# Substitutions in a minibinder against RimM

The target is ribosome maturation factor RimM from Gammaproteobacteria.

Target sequence: MSTATLDLVNIGRITALYGVKGWLKIHSYTENADDVFAYNPWWLKTAHGVKQVEVDEARPHGKGFVAHIKGIDDREQAALFTSVDIAVERHLLPELDEGEYYWNQLEGLAVITTFGDSPQRLGRVIKLMETGANDVIVVGPDDQSIDQRERLIPYVPGQFVLAVDLTAGEMRVDWDPEF

Starting binder: QETEEEKEDREDRRRLMELPYKLQRLFKKIEGPDATMEDILEFSVILQQIIEIGERLRRRRRRRRRRRRRR

This is the structural model for those sequences.
């Protein structure tokens, strides 16, 4: 069956097996981790294609969650889904204005500042933090960054955040490296 | 003698050298078990100050660039 027109958004990832009865450990990308279980069905982006599944049970476990997929009741079947992204159709999510992004789209992007004469790499987006007003981008250093500093950059498109290029995996910012 | 604009620019840059450190300290506390509502509110106030100061500096830079082009 062709799925050529699905508009899917990643909301989490299956990270490991849990037990022997088909349960799976889940990392949620959503701001409130419980939100990932409000969306059903899931689409799993496997090596062999995208598969639609229904979650029939889920609960918190440690810092993450465990979930059971309807019809997947043993460890061998469940193992086919480890290390895959969980997606849902975009229409199940709140609408975003043009130029807006879900937080999971921003995490991991290389952060390049164009403050000064030449571009400098500050590191990668580790996470975002919600405040009462603007969100904050937490930027951590990596092996290619100019230093080992962690930086908090206000997420203000047009001011501090100049561009997001998801294809290149980069976020361009206007942020003095000394701040 | 320093102009009013130059004085404001110097004060804004001084604040931007200090405010991110305060923000980072509060960030570490907010991530911990002892976060209070007062901490979260202070974080938001400091963040808003950084945004306002940054925008002022950005606007002054754009105005100077435009005046330079007209010459």
């Amino acid at each position: 069956m062709s799925t050529a027109t699905l508009d899917l958004v990643n909301i989490g990832r299956i990270t490991a097996l849990y037990g022997v009865k088909g349960w799976l450990k889940i990392h949620s990308y959503t701001e409130n981790a419980d939100d990932v279980f409000a969306y059903n069905p899931w689409w799993l982006k496997t090596a062999h294609g995208v598969k639609q599944v229904e979650v029939d049970e889920a609960r918190p476990h440690g810092k993450g969650f465990v979930a059971h997929i309807k019809g997947i009741d043993d460890r061998e079947q469940a193992a086919l889904f480890t290390s895959v992204d969980i997606a849902v159709e975009r229409h199940l999510l709140p609408e975003l204005d043009e130029g807006e992004y879900y937080w999971n789209q921003l995490e991991g992007l290389a952060v390049i500042t164009t403050f000064g004469d030449s571009p400098q790499r500050l590191g990668r987006v580790i996470k975002l933090m919600e405040t009462g007003a603007n969100d904050v981008i937490v930027v951590g250093p990596d092996d290619q960054s100019i230093d080992q500093r962690e930086r908090l950059i206000p997420y203000v498109p047009g001011q501090f955040v100049l561009a997001v290029d998801l294809t290149a995996g980069e976020m361009r910012v206007d942020w003095d490296p000394e701040f | 003698q320093e102009t009013e604009e130059e004085k404001e620019d110097r004060e804004d840059r001084r604040r931007l050298m200090e405010l991110p450190y305060k923000l980072q300290r509060l960030f570490k506390k907010i991530e911990g078990p002892d976060a209070t509502m007062e901490d979260i509110l202070e974080f938001s106030v400091i963040l808003q100050q950084i945004i306002e100061i940054g925008e002022r500096l950005r606007r002054r830079r754009r105005r100077r660039r435009r005046r330079r082009r007209r010459r």

All structures and outcomes here are computed predictions, and none has been measured.

## 1. I51->E and R58->Y

The first variant makes the binder substitutions I51->E and R58->Y, and is predicted to be deleterious against the starting design, our baseline. Both sit on helix 2. I51 normally nestles against target N134, P154, V156 and F160, while R58 hydrogen-bonds to the backbone of target G158. The variant has no reliable placement. Burying a carboxylate in that largely nonpolar patch could be costly, though the tyrosine may share the blame.

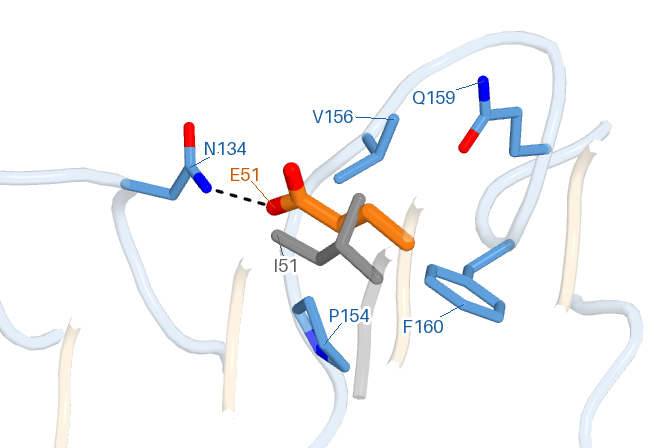
I51->E beside target P154, V156 and F160, with the old side chain gray, the new one orange and target residues blue. In every panel, a dashed line is a polar contact in that particular model; the text counts only contacts that most of the models share.

## 2. F27->W and R61->Y

Pairing F27->W with R61->Y is predicted to be deleterious. In the baseline, F27 on helix 1 lies across target K127, M129, V138 and L152, and R61 on helix 2 forms a salt bridge with target D174. No trustworthy complex emerges, so we can only infer that the indole may be too bulky, or that the charge is missed.

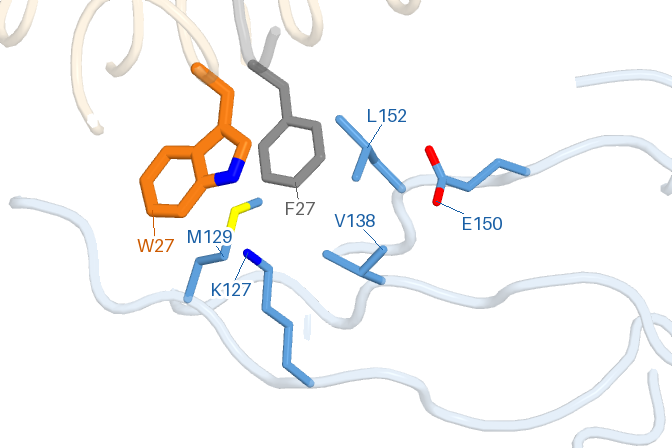
F27->W among target K127, M129, V138 and L152.

## 3. I51->S and R61->H

With I51->S and R61->H, the prediction is again deleterious. The binding geometry is uncertain, but serine would offer little of the nonpolar surface that isoleucine presents to target P154, V156 and F160. Histidine, shorter than arginine and mostly uncharged, would be a poorer partner for target D174.

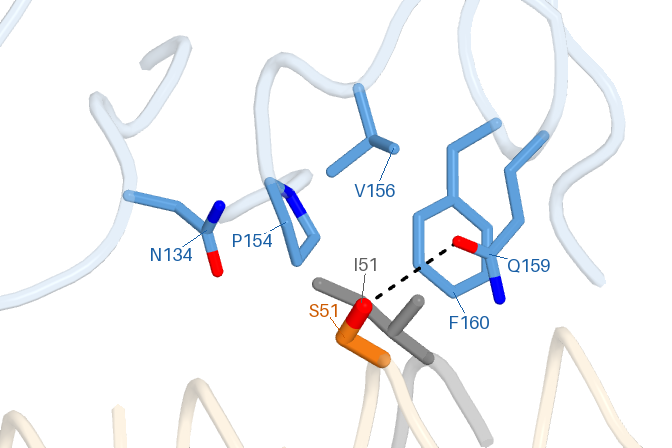
I51->S with target N134, P154, V156 and F160.

## 4. L16->H and L23->H

Two helix 1 substitutions, L16->H and L23->H, are together predicted to be deleterious. Binder L16 ordinarily touches target F179, in the terminal loop, and L23 meets target L152 on a strand. The histidines cannot be placed with confidence. Polar rings are plausibly worse company than leucines for these hydrophobic neighbours.

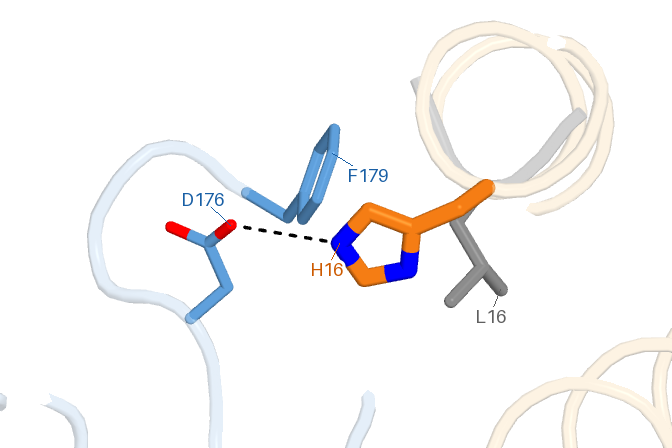
L16->H near target D176 and F179.

## 5. M17->F and E31->Y

The variant carrying M17->F and E31->Y is predicted to be deleterious. On the baseline's helix 1, M17 rests against target F179 and E31 pairs with target K127. Tyrosine cannot keep that salt bridge, and a rigid phenyl ring may fit less readily than methionine. Without a dependable pose, either explanation is conjecture.

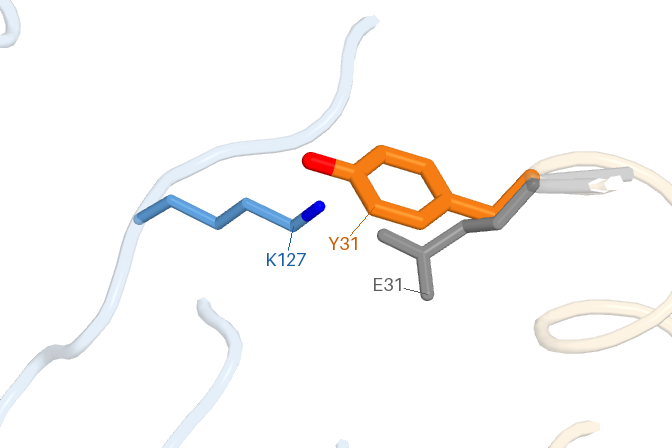
E31->Y beside target K127, with the variant laid onto the earlier design's pose.

## 6. F43->V and I51->L

Combining F43->V and I51->L on helix 2 has a deleterious predicted effect. Binder F43 covers target M129, T131, V136 and L152, a span valine is unlikely to match. Leucine keeps position 51 hydrophobic but moves the branch point, perhaps spoiling the fit around target V156. The modelled complex is too uncertain to distinguish these possibilities.

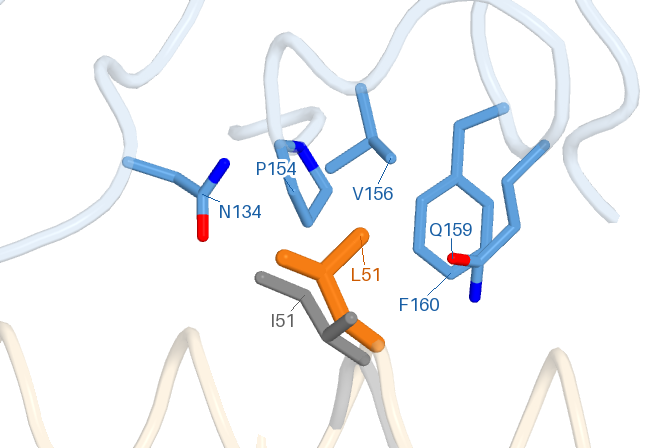
I51->L near target P154, V156 and F160, with the variant superposed on the earlier design's pose.

## 7. F43->V and R61->Q

F43->V, now accompanied by R61->Q, is predicted to be neutral, so the starting design remains the baseline. V43 reaches only target T131, and Q61 gives up the bridge to target D174 without finding a stable partner. Binder F27 trades target V138 for T131 and V136, possibly covering for the missing ring. That valine is tolerated here casts suspicion on I51->L in the previous variant.

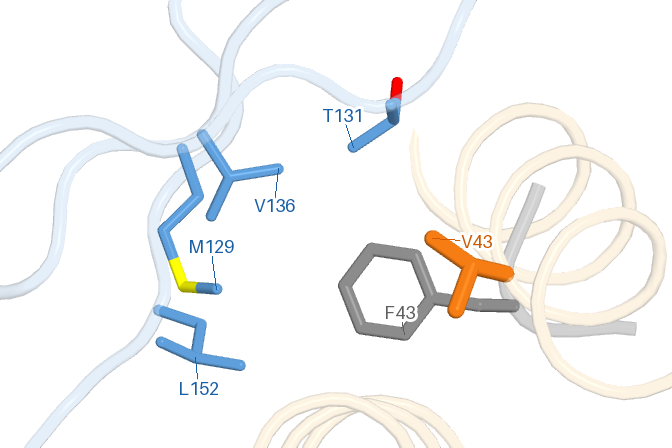
F43->V with target M129, T131, V136 and L152.

## 8. P20->Q and R58->Q

Together, P20->Q and R58->Q are predicted to be strongly beneficial, and both enter the baseline. Position 20 switches from target F179 to W175. Q58 replaces arginine's bond to the target G158 backbone with hydrogen bonds to target Q159, both backbone and side chain, and to target D174. Elsewhere, binder R13 gains contact with target F179, while I50 eases away from target W175.

Removing a proline may regularize helix 1, and the shorter amide at 58 seems well matched to the nearby target loops. Neither substitution can be credited alone.

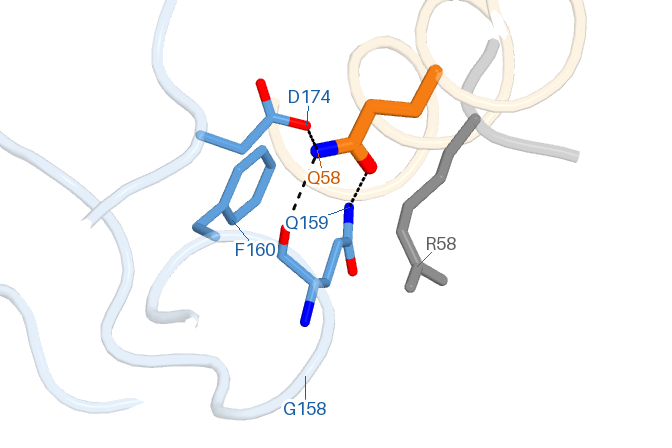
R58->Q among target G158, Q159, F160 and D174.

## 9. I50->R and R61->Y

On the new baseline, I50->R with R61->Y is predicted to be strongly deleterious. I50 on helix 2 only grazes target P154, F160 and W175, whereas arginine settles against W175. However, Y61 loses both the contact with target F115 and the bridge to D174. Binder L23 also leaves target L152, I51 leaves target F160, and Q58 loses its bond to the target Q159 side chain. A charge among aromatic residues may be unsettling the wider interface, compounding the loss at 61.

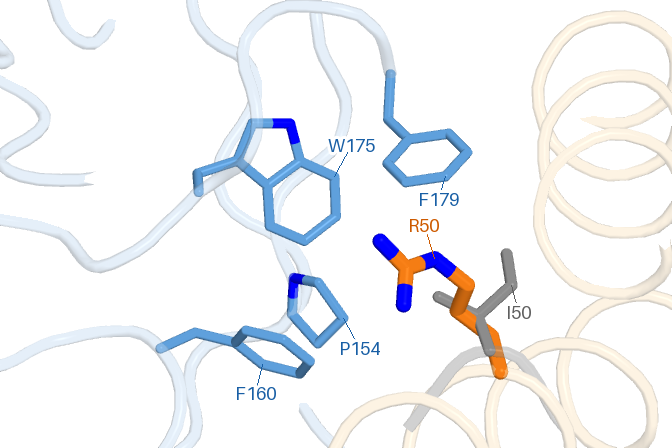
I50->R beside target P154, F160, W175 and F179.

## 10. L16->I and Q24->H

L16->I plus Q24->H is predicted to be beneficial, and both are carried forward. I16 retains leucine's contact with target F179. Further along helix 1, H24 gives up glutamine's hydrogen bond to the target E150 backbone, but lies against target R151 as well as L152. A flat ring may suit this strand surface, although a subtler improvement at 16 is also possible.

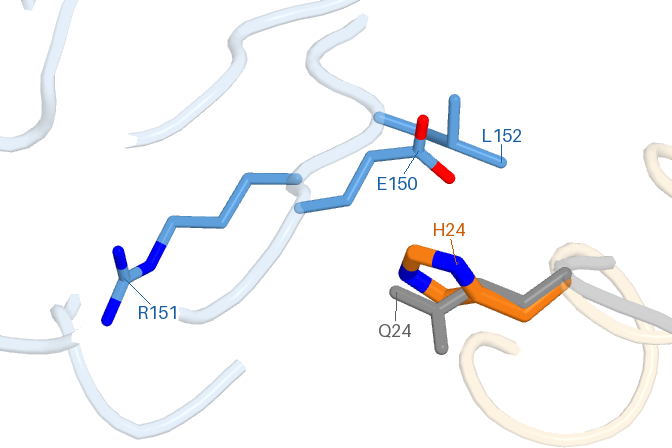
Q24->H against target E150, R151 and L152.

## 11. I51->L and E55->R

The prediction for I51->L with E55->R is strongly deleterious. L51 keeps target N134, P154 and F160, but loses V156 and the hydrogen bond from its own backbone to target Q159. One helical turn away, R55 now touches and hydrogen-bonds to that glutamine, which E55 scarcely reached. Arginine might be competing for it, but both variants containing L51 fare poorly, suggesting that isoleucine's shape matters.

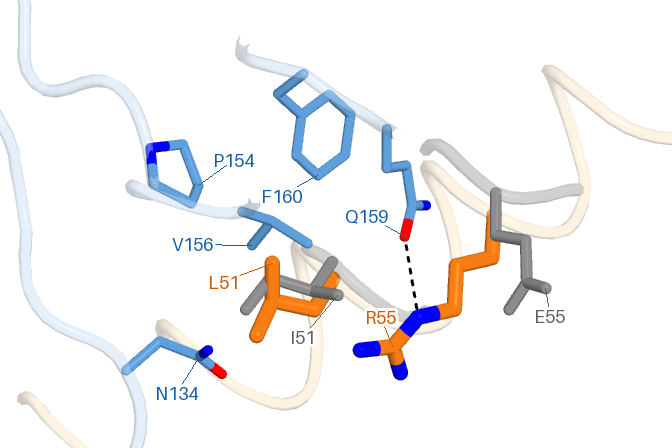
I51->L and E55->R with target N134, P154, V156, Q159 and F160.

## 12. L23->V and F43->D

Introducing L23->V and F43->D is predicted to be strongly deleterious. Both original side chains meet target L152, and the variant cannot be positioned reliably. Valine may fall short of that leucine, while aspartate would bring a charge up against target M129 and V136. Since V43 was tolerated in variant 7, charge seems a likelier problem at 43 than lost bulk.

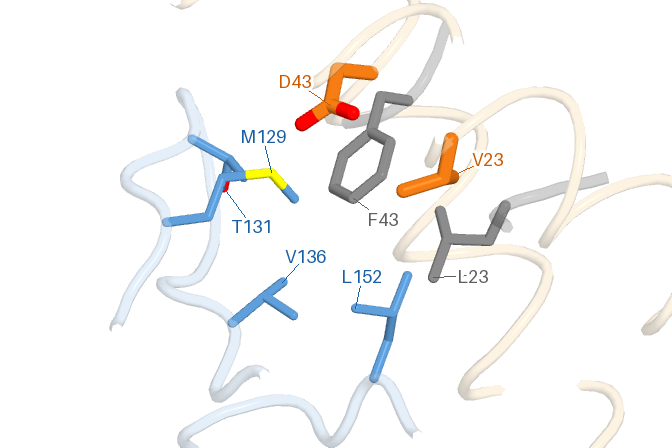
F43->D and L23->V near target M129, T131, V136 and L152.

## 13. I30->L and I50->H

I30->L and I50->H are jointly predicted to be deleterious. L30 on helix 1 still touches target M129. H50 keeps target W175, which I50 contacts in the current baseline, and adds F160. Binder L23 does lose target L152, but the contacts at the substituted positions do not explain the decline.

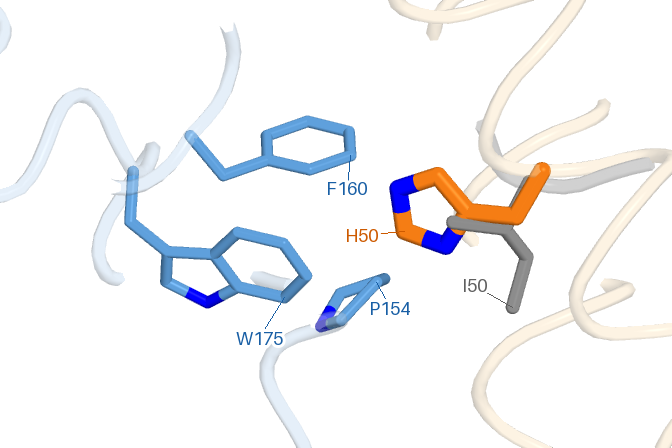
I50->H among target P154, F160 and W175.

## 14. Q20->I and F27->V

For Q20->I with F27->V, the predicted effect is neutral, and the baseline stands. I20 stays against target W175 and F179 but lacks the hydrogen bond that Q20 now makes to the target L152 backbone. V27 holds target M129 and L152 while releasing K127 and V138.

Among other shifts, binder K28 loses its salt bridge to target E150, Q58 exchanges its bond to the target Q159 side chain for contact with F160, and binder R65 bonds to the target F115 backbone. These gains and losses may roughly cancel.

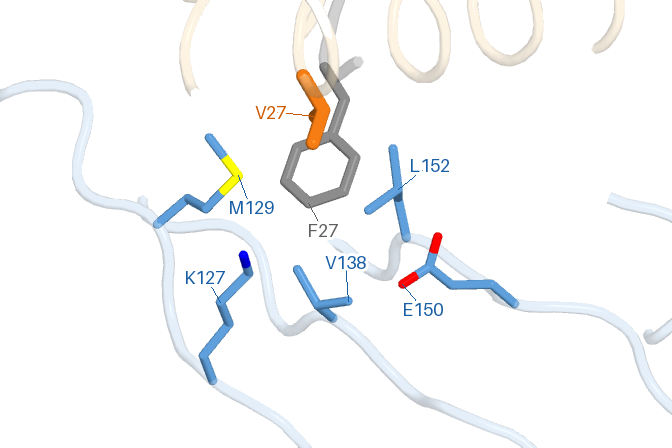
F27->V with target K127, M129, V138 and L152.

## 15. L23->E and R61->E

A variant with L23->E and R61->E is predicted to be strongly deleterious. E23 still reaches target L152, but sets a charge against a hydrocarbon. E61 abandons target F115 and D174, and the aspartate probably repels it. Binder R13 and M17 also disengage from target E178, and Q20 loses its bond to the target L152 backbone. Either glutamate could be responsible.

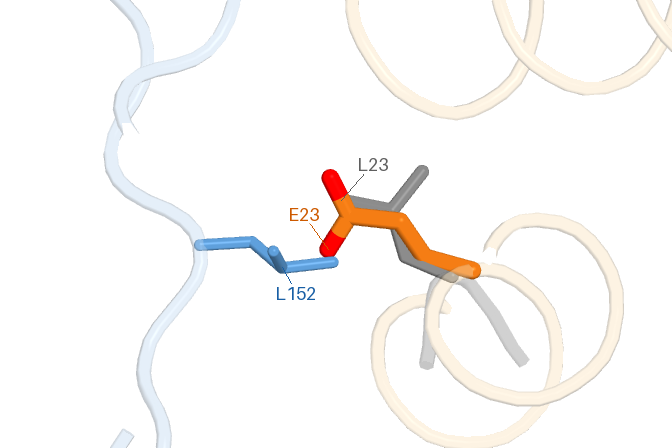
L23->E beside target L152.

## What the predictions favor

The best design is variant 10, which carries P20->Q, R58->Q, L16->I and Q24->H and is predicted to be far better than the start.

Final binder: QETEEEKEDREDRRRIMELQYKLHRLFKKIEGPDATMEDILEFSVILQQIIEIGERLQRRRRRRRRRRRRR

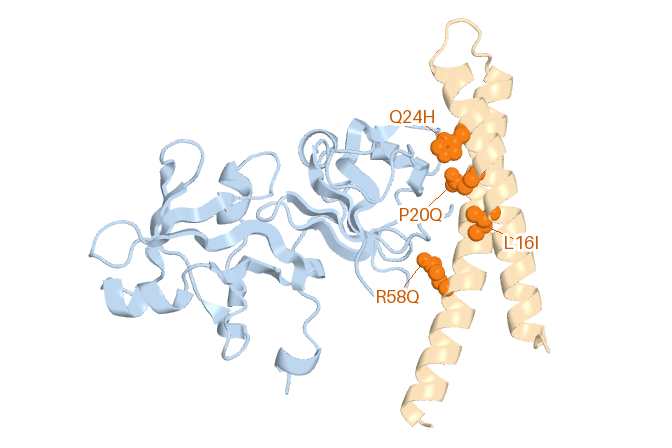
The final complex, with the target pale blue, the binder pale orange and side chains that differ from the start as orange spheres.

The predictions favor a hydrophobic face spanning both binder helices. L23, F27, I30 and F43 cover the target strands around M129 and L152, while binder L47 and I51 meet the region around target N134 and P154. Isoleucine looks especially important at 51, since every variant replacing it fares worse. Binder I16 and M17 sit against target F179, and I50 against target W175. Valine is tolerated at 27 or 43 in particular pairings.

Around this core, the favored binder has glutamine at 58 for target Q159 and D174, arginine at 61 for the same aspartate, and histidine at 24 against target R151. Position 20 appears to suit a helix-compatible residue that reaches target W175. Complementary charges line the edge: binder R13 with target D176 and E178, K28 with target E150, and E31 with target K127.

Because the substitutions come in pairs, individual preferences remain inferences. The predictions nevertheless argue against charged or polar side chains at binder positions 23, 43, 50 and 51, a larger ring at 27, and an acidic residue facing target D174.